# Building a Minibinder Against a YCII-Related Protein, Swap by Swap

The target is a YCII-related domain-containing protein from Micromonosporaceae; the sequence shown may be one domain of it. The binder is a minibinder of 65 residues. Each effect described here was worked out by comparing the interface scores that a structure prediction model gives, so structures and outcomes alike are computed, not measured. Whether any of these designs really binds is unknown.

Target sequence: MKYMLMMFGDGGEMAATADPAWVRDMMTFMGDFNDELTKTGELVAAHGLAFPSTAKTVSYADGQVAVTDGPYAESKESLAGFWILDVAGEERAIELAGRVAYWSRKAELREVPDAAPEFDA

The site on the target is mostly nonpolar. Its helices contribute M14, A15, P20, A21, V23, M26, M27 and M30, and its strands contribute M7, the stretch V44 to G48, and G81 to W83. The loop residue F51 adds an aromatic ring. Polar and charged groups are fewer: D19, R24, N34, D35 and T38 are the main ones.

Starting binder sequence: MKKEKSIRYKRYFNMSPSERIEFIEEILEEFKKMAKKSKNPFGFPLMLYFREILKEILAAVKKEQ

In silico complex, binder last:
Amino acid sequence: MKYMLMMFGDGGEMAATADPAWVRDMMTFMGDFNDELTKTGELVAAHGLAFPSTAKTVSYADGQVAVTDGPYAESKESLAGFWILDVAGEERAIELAGRVAYWSRKAELREVPDAAPEFDA
Amino acid sequence: MKKEKSIRYKRYFNMSPSERIEFIEEILEEFKKMAKKSKNPFGFPLMLYFREILKEILAAVKKEQ
Repeated sequence: MKYMLMMFGDGGEMAATADPAWVRDMMTFMGDFNDELTKTGELVAAHGLAFPSTAKTVSYADGQVAVTDGPYAESKESLAGFWILDVAGEERAIELAGRVAYWSRKAELREVPDAAPEFDA
Repeated sequence: MKKEKSIRYKRYFNMSPSERIEFIEEILEEFKKMAKKSKNPFGFPLMLYFREILKEILAAVKKEQ
């Protein structure tokens, strides 16, 4: 079963108060986490994103495309990065998400369904 | 719930600005070495976000020198 595991950040505001030793420990965790999941075959993909200050929001209305600077503004936090996991089931996905949430306080987990449901019933 | 949180912040926040610069630069160099040695095709993707945070901290400390 595939899951997207999403980690969110505040767009760099933590730089004002962060302890670099804590950041180093979290980066070490991320490397070890990815290496473990690679060995178990559970890591399909993983990417970090640029800061949300580099984002564009693209909209479409009345036959026109509009582009504004910045991320989609519905959240106080923005996506910092994500994993695509392939795991035995949801319990394993939650366990892995919990390891990430230790560092980020929370993470979002969303199932990625198989591409071709149910023509064959 | 008292001393352990203080101990964590004491080491870095007790450093001089020049010691803080050296400490952060060593972390950034460790990251570069880890990324180059990684055999994982996805490398250290979320670490790039936090690398930029470290760079911002470093710039702030240098500005105070």

The starting binder meets this surface mainly with its third helix, where F42, L46, Y49, F50, I53, L54 and I57 face the target. Its second helix lays F23, I24 and I27 near P20, and N40, in a loop, hydrogen-bonds to T38. This design is the first reference. Each candidate below changes the current reference, and a favored candidate replaces it.

1. The first candidate combines the swaps F42Y and L54V, both in helix 3. The pair is disfavored by the calculation, and the reference stays. Y42 keeps the contacts of F42 with V44, A45 and A46, adds L43 and H47, and hydrogen-bonds to the backbone of V44. V54 still meets V23 but loses P20. The shorter side chain at 54 may cost more than the new hydroxyl earns, though the pair cannot be separated.

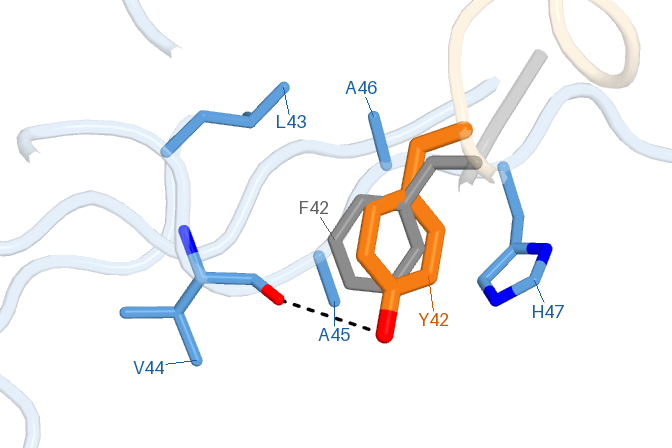
F42Y beside target residues L43, V44, A45, A46 and H47, with the old side chain in gray, the new one in orange and the target in blue. Each close-up shows one of several predicted models, with close polar atoms joined by dashes; the text follows the consensus of the predictions, so the two can differ.

2. The next candidate carries F23I and I27R in helix 2. The calculation strongly disfavors it, and the reference is unchanged. In the reference, F23 rests against P20 and A21, and I27 against P20 and R24. With both swaps, the model no longer places the binder with confidence, so there are no new contacts to interpret. A likely contributor is charge: R27 would bring a second positive group close to the target's R24.

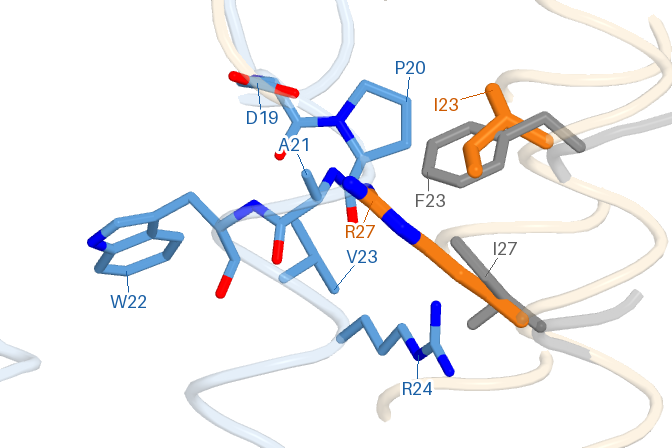
I27R and F23I near target residues D19 to R24, with the variant laid onto the earlier design's pose.

3. Here the swaps are Y49F and E52Q, one helical turn apart in helix 3. The calculation favors the pair, which becomes the new reference. Y49 touches G9, F51 and A80 and hydrogen-bonds to the backbone of G11. F49 gives up that bond and the G9 contact, but packs against G11, F51 and A80. Q52 stays on F51, as E52 did, and I53 gains G11. Perhaps a ring without a hydroxyl suits these largely nonpolar surroundings better; the share owed to E52Q is unknown.

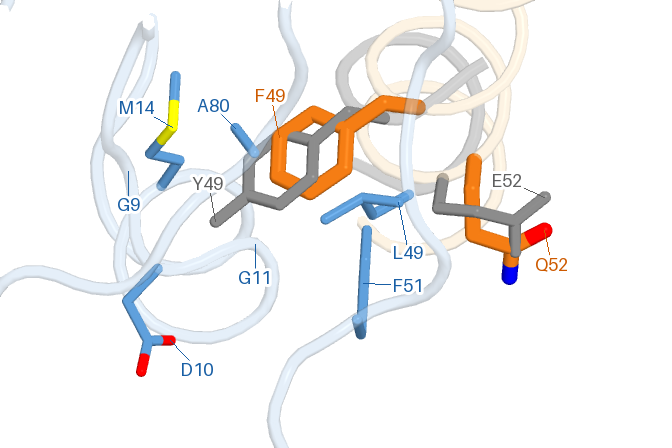
Y49F and E52Q with target residues G9, D10, G11, M14, L49, F51 and A80.

4. This candidate exchanges sizes within helix 3: L46F and F50L. It is disfavored, and the reference holds. L46 contacts M30, H47 and W83, whereas F46 turns up against M7, M26 and A80. L50 keeps M26 and M27 and gains V23, but loses M7 and M14. Nearby, P45 gains G81, F82 and W83 while losing its backbone hydrogen bond with G48. The smaller side chain at 50 may fill the methionine-rich surface less well, but two swaps moved together.

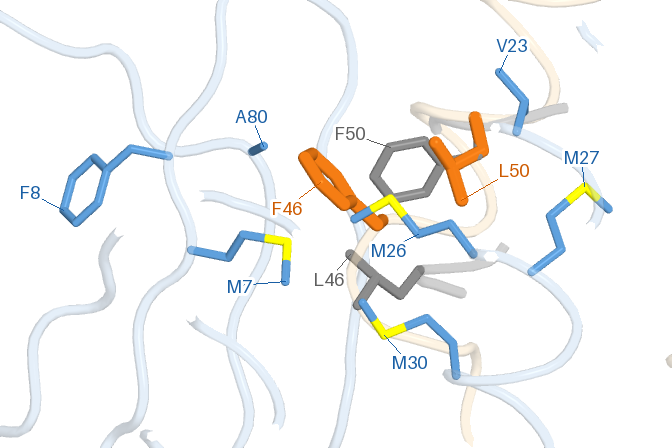
L46F and F50L with target residues M7, F8, V23, M26, M27, M30 and A80.

5. Two swaps in helix 1 come next, E4A and R8S. The calculation disfavors them, so the reference does not change. Neither position has a lasting contact with the target before or after the swaps. The contacts therefore do not explain the result, and it is safer to leave the cause open.

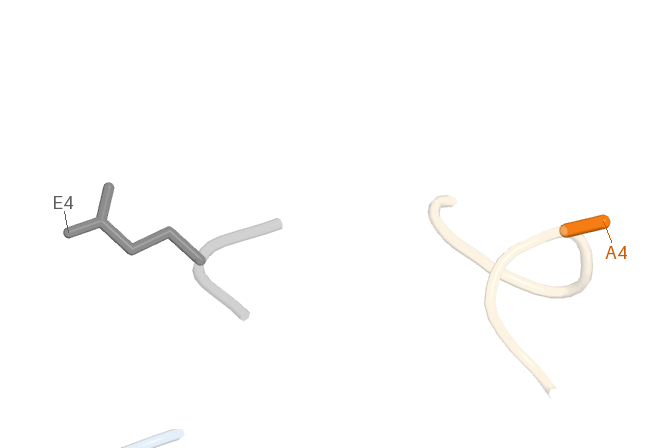
E4A, with the old binder laid onto the new pose; no target residue lies close enough to be drawn.

6. Three swaps are made together: K2S and E4A in helix 1, and F23A in helix 2. The calculation disfavors the set, and the reference remains. Positions 2 and 4 have no lasting target contact in either version. F23, however, sits on P20 and A21, and A23 reaches neither. F31 also loses R24, and F42 loses L43. Alanine is probably too small to replace the ring at 23, although the helix 1 swaps may also play a part.

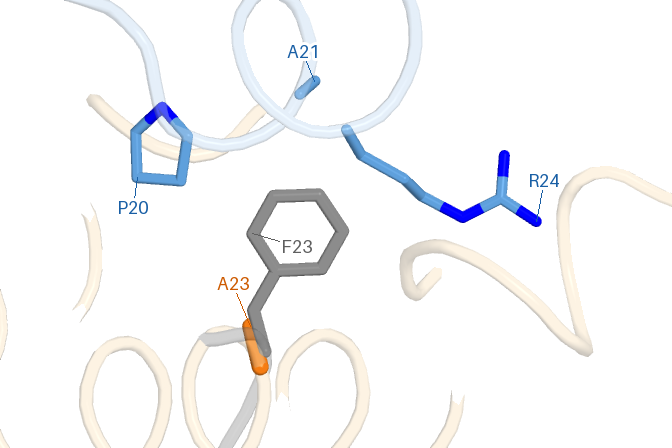
F23A with target residues P20, A21 and R24.

7. Neighboring swaps in helix 2, E30M and F31K, make up this candidate. It is strongly disfavored, and the reference is kept. E30 lies lightly against R24 and T28, while F31 packs against R24, M27 and T28. After the swaps, the model has no trustworthy placement for the binder. One reading is electrostatic: the pair removes a negative charge near R24 and adds a positive one.

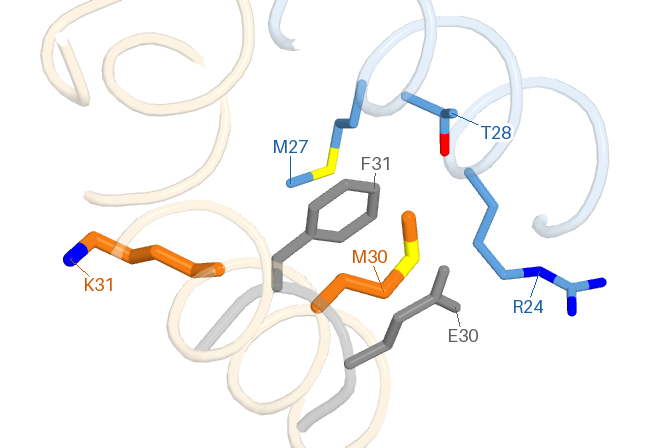
E30M and F31K with target residues R24, M27 and T28.

8. P45L and F50M are the swaps here, both in helix 3. The calculation finds against them, leaving the reference in place. P45 shares a backbone hydrogen bond with G48; L45 lacks it and only grazes A46, H47 and G48. M50 keeps M26 and M27 and gains V23, but gives up M7 and M14. F31 also loses R24. Flexible methionine may be a poorer filler than a flat ring at 50, but the change at 45 clouds the comparison.

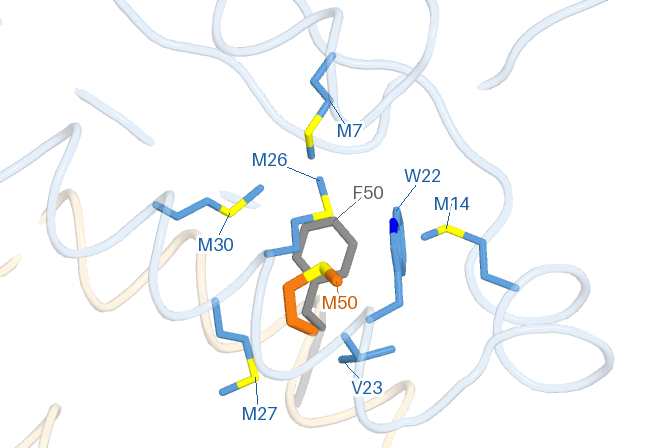
F50M with target residues M7, M14, W22, V23, M26, M27 and M30.

9. This candidate pairs E4D in helix 1 with F49V in helix 3. It is disfavored, and the reference carries on. Position 4 has no lasting target contact either way. At 49 the change is clear: F49 packs against G11, F51 and A80, while V49 touches only G48. The backbone hydrogen bond between P45 and G48 is lost too. Valine is likely too short to span the space that the ring covers.

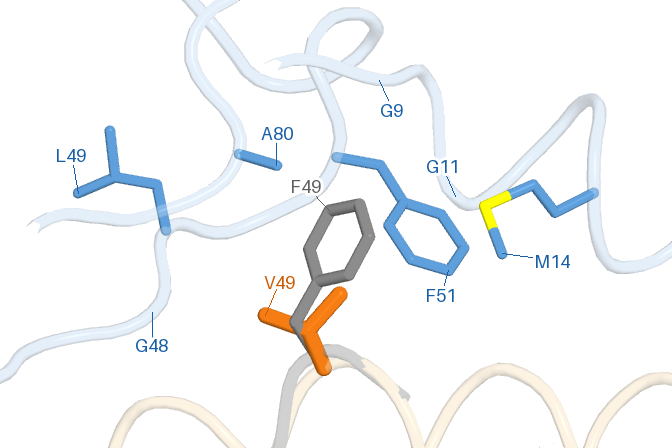
F49V with target residues G9, G11, M14, G48, L49, F51 and A80.

10. F31A, N40D and P45G are tried together. The calculation disfavors the trio, so the reference stands. A31 keeps M27 but loses R24 and T28. G45 has only faint contact with H47 and G48, without the backbone hydrogen bond. N40 hydrogen-bonds to the backbone of N34 and to D35 and T38; D40 keeps only N34 as a partner. A negative side chain beside the target's D35 is a plausible source of trouble, but the trio does not isolate it.

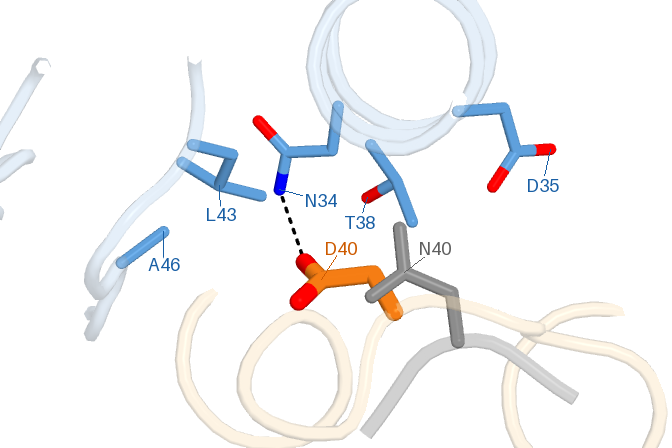
N40D with target residues N34, D35, T38, L43 and A46.

11. Again three swaps are combined: F31A, P45G and L46F. This set is favored by the calculation, and all three enter the new reference. A31 retains only M27, and G45 just grazes A46 and G48. F46, by contrast, packs against M7, A46, H47, G48, G81 and W83, where L46 had met M30, H47 and W83. M34 gains M27 and I53 gains V23, while F50 loses M7. The wider reach of the aromatic ring at 46 probably helps. Since F31A and P45G are shared with the previous candidate, they need not be harmful in themselves.

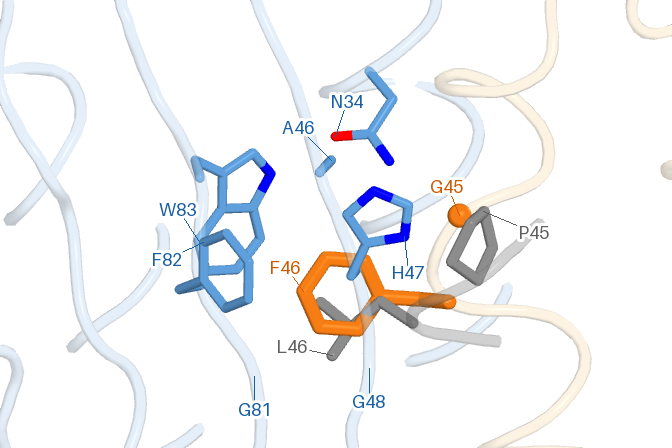
L46F and P45G with target residues N34, A46, H47, G48, G81, F82 and W83.

12. The swaps are now F23L in helix 2 and Q52H in helix 3. The calculation disfavors them, and the reference is retained. L23 loses the P20 and A21 contacts of F23 and only lightly meets R24. H52 stays against F51, as Q52 does, and N40 gains a hydrogen bond to D35. The likelier weakness is at 23, where leucine offers less surface than an aromatic ring.

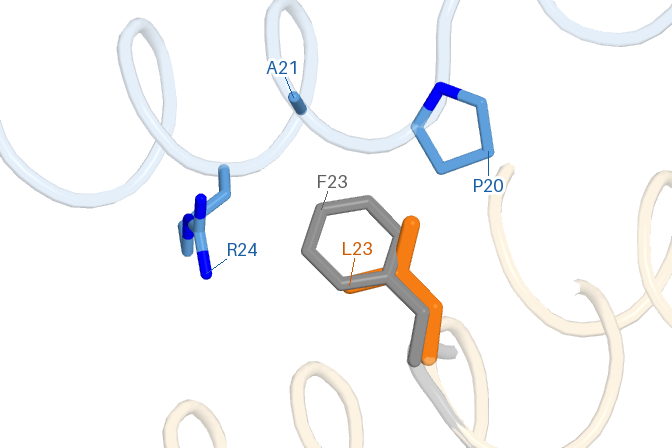
F23L with target residues P20, A21 and R24.

13. F42E and F50L, both in helix 3, form this candidate. It comes out disfavored, with no change to the reference. F42 packs against L43, V44, A45 and H47, and its backbone hydrogen-bonds to N34. E42 loses that bond and merely skims V44, A46 and H47. L50 gains V23 but loses M30, which F46 picks up, and I53 loses V23. A charged side chain is a poor match for the nonpolar strand at 42, though F50L may share the cost.

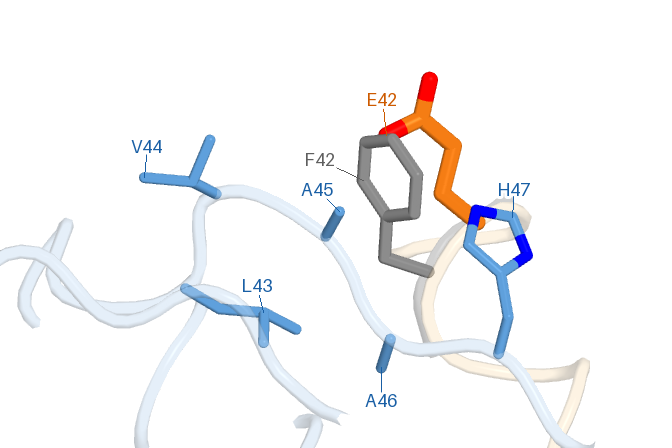
F42E with target residues L43, V44, A45, A46 and H47.

14. N40D in the loop is joined with F50L in helix 3. The calculation disfavors the pair, and the reference is untouched. N40 hydrogen-bonds to T38, whereas D40 hydrogen-bonds to N34 instead. L50 again trades M30 for V23, F46 gains M30, F42 loses H47 and I53 loses V23. As before, the added negative charge near D35 may be unwelcome, and the smaller residue at 50 may add to the loss.

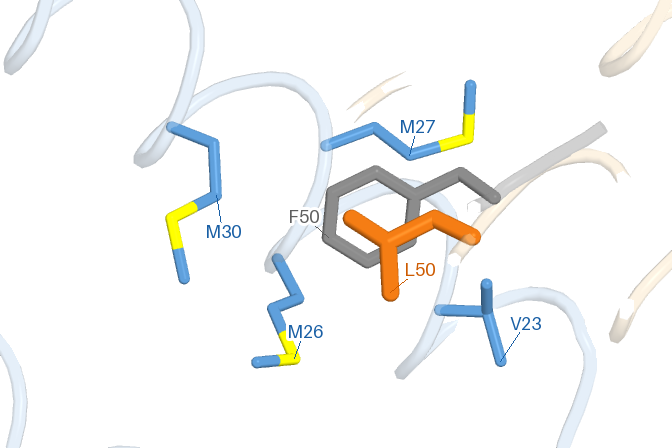
F50L, from the candidate that also carries N40D, with target residues V23, M26, M27 and M30.

15. F42P and F50L are combined in helix 3. They are disfavored, and the reference persists. P42 keeps only slight contact, with L43 and A46, and the backbone hydrogen bond to N34 disappears. Position 50 behaves as in the two candidates before, gaining V23 and losing M30. Proline is smaller than phenylalanine and probably covers too little of the strand.

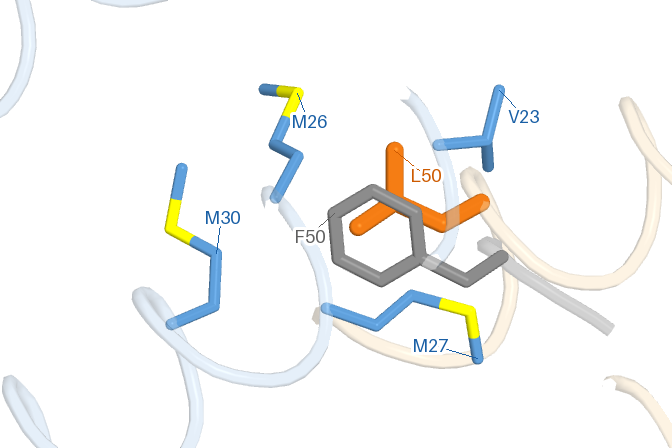
F50L, from the candidate that also carries F42P, with target residues V23, M26, M27 and M30.

16. This candidate brings I27Q in helix 2 together with I53W in helix 3. It is strongly disfavored, and the reference survives. I27 packs against P20 and R24; I53 fits among G11, M14, A15, V23 and F51. With the swaps in place, the binder's position can no longer be predicted reliably. Tryptophan may simply be too bulky for the space that I53 fills, but polar Q27 could be equally to blame.

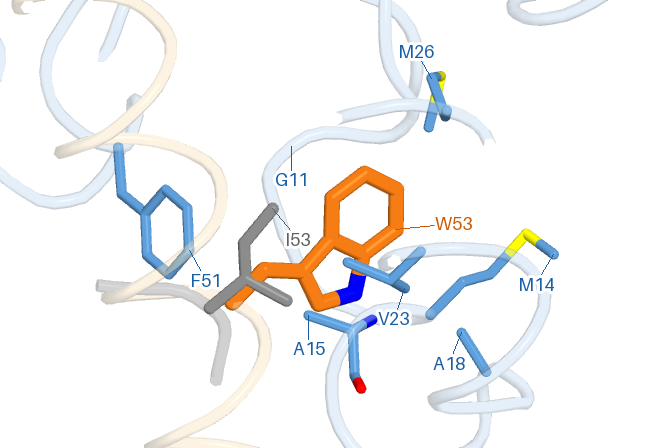
I53W with target residues G11, M14, A15, A18, V23, M26 and F51.

17. E30L in helix 2 and G43A in helix 3 are the next swaps. The calculation disfavors them, and the reference stays put. E30 forms a salt bridge with R24; L30 replaces it with packing against R24 and M27. G43 lies lightly near N34 and D35, and the backbone of A43 gains a hydrogen bond to N34. That gain evidently does not rescue the pair, and the lost charge pairing at 30 is the likelier cost.

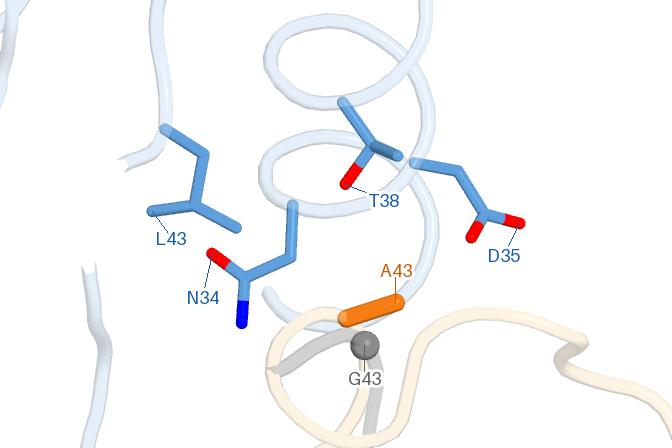
G43A with target residues N34, D35, T38 and L43.

18. I24T in helix 2 and G43S in helix 3 are made together. The calculation favors this pair, and both swaps enter the reference. T24 keeps the P20 contact of I24, while S43 adds a hydrogen bond to N34. Elsewhere Y12 gains D19, N40 gains a hydrogen bond to D35, and F50 gains V23; F42 loses H47. A small polar side chain at 43 seems to suit the polar N34, though I24T may contribute as well.

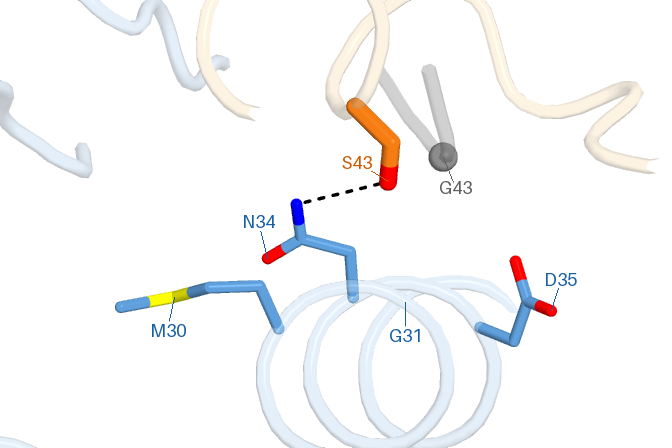
G43S with target residues M30, G31, N34 and D35.

That candidate is the overall best, and the calculation strongly favors it over the starting design. It carries seven swaps: I24T, F31A, S43 in place of G43, G45 in place of P45, L46F, Y49F and E52Q.

Final binder sequence: MKKEKSIRYKRYFNMSPSERIEFTEEILEEAKKMAKKSKNPFSFGFMLFFRQILKEILAAVKKEQ

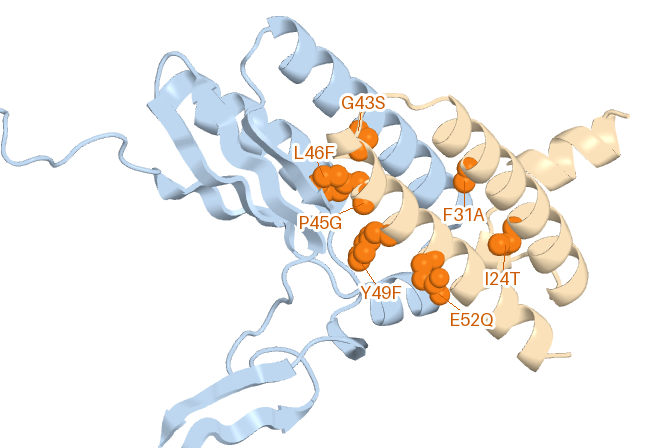
The whole final complex, with the target in pale blue, the binder in pale orange and the side chains that differ from the start as orange spheres.

What does this target want from a binder? The predictions favor a third helix rich in aromatic and nonpolar side chains. Phenylalanine is the choice at 42, 46, 49 and 50. At 42, tyrosine, glutamate and proline all appear in disfavored candidates; at 50, so do leucine and methionine. Every one of those swaps had a partner, so the pattern is suggestive, not proven. Position 46 gains reach as phenylalanine, but its one test with F50L was disfavored. I53 and L54 are best left as they are.

In helix 2, F23 should stay aromatic to cover P20 and A21, since isoleucine, alanine and leucine all fare poorly in combination. I27 should stay nonpolar. E30 is worth keeping for its salt bridge with R24. Alanine is acceptable at 31, and threonine at 24.

Around the polar edge, the predictions favor asparagine at 40 and serine at 43, close to N34, D35 and T38. Glycine is tolerated at 45, and glutamine at 52.

Three things are best avoided: positive charge at 27 or 31, near R24; aspartate at 40, near D35; and shrinking the rings that cover the nonpolar surface. Changes at the start of helix 1 also deserve caution, because they appear only in disfavored candidates and the contacts do not say why.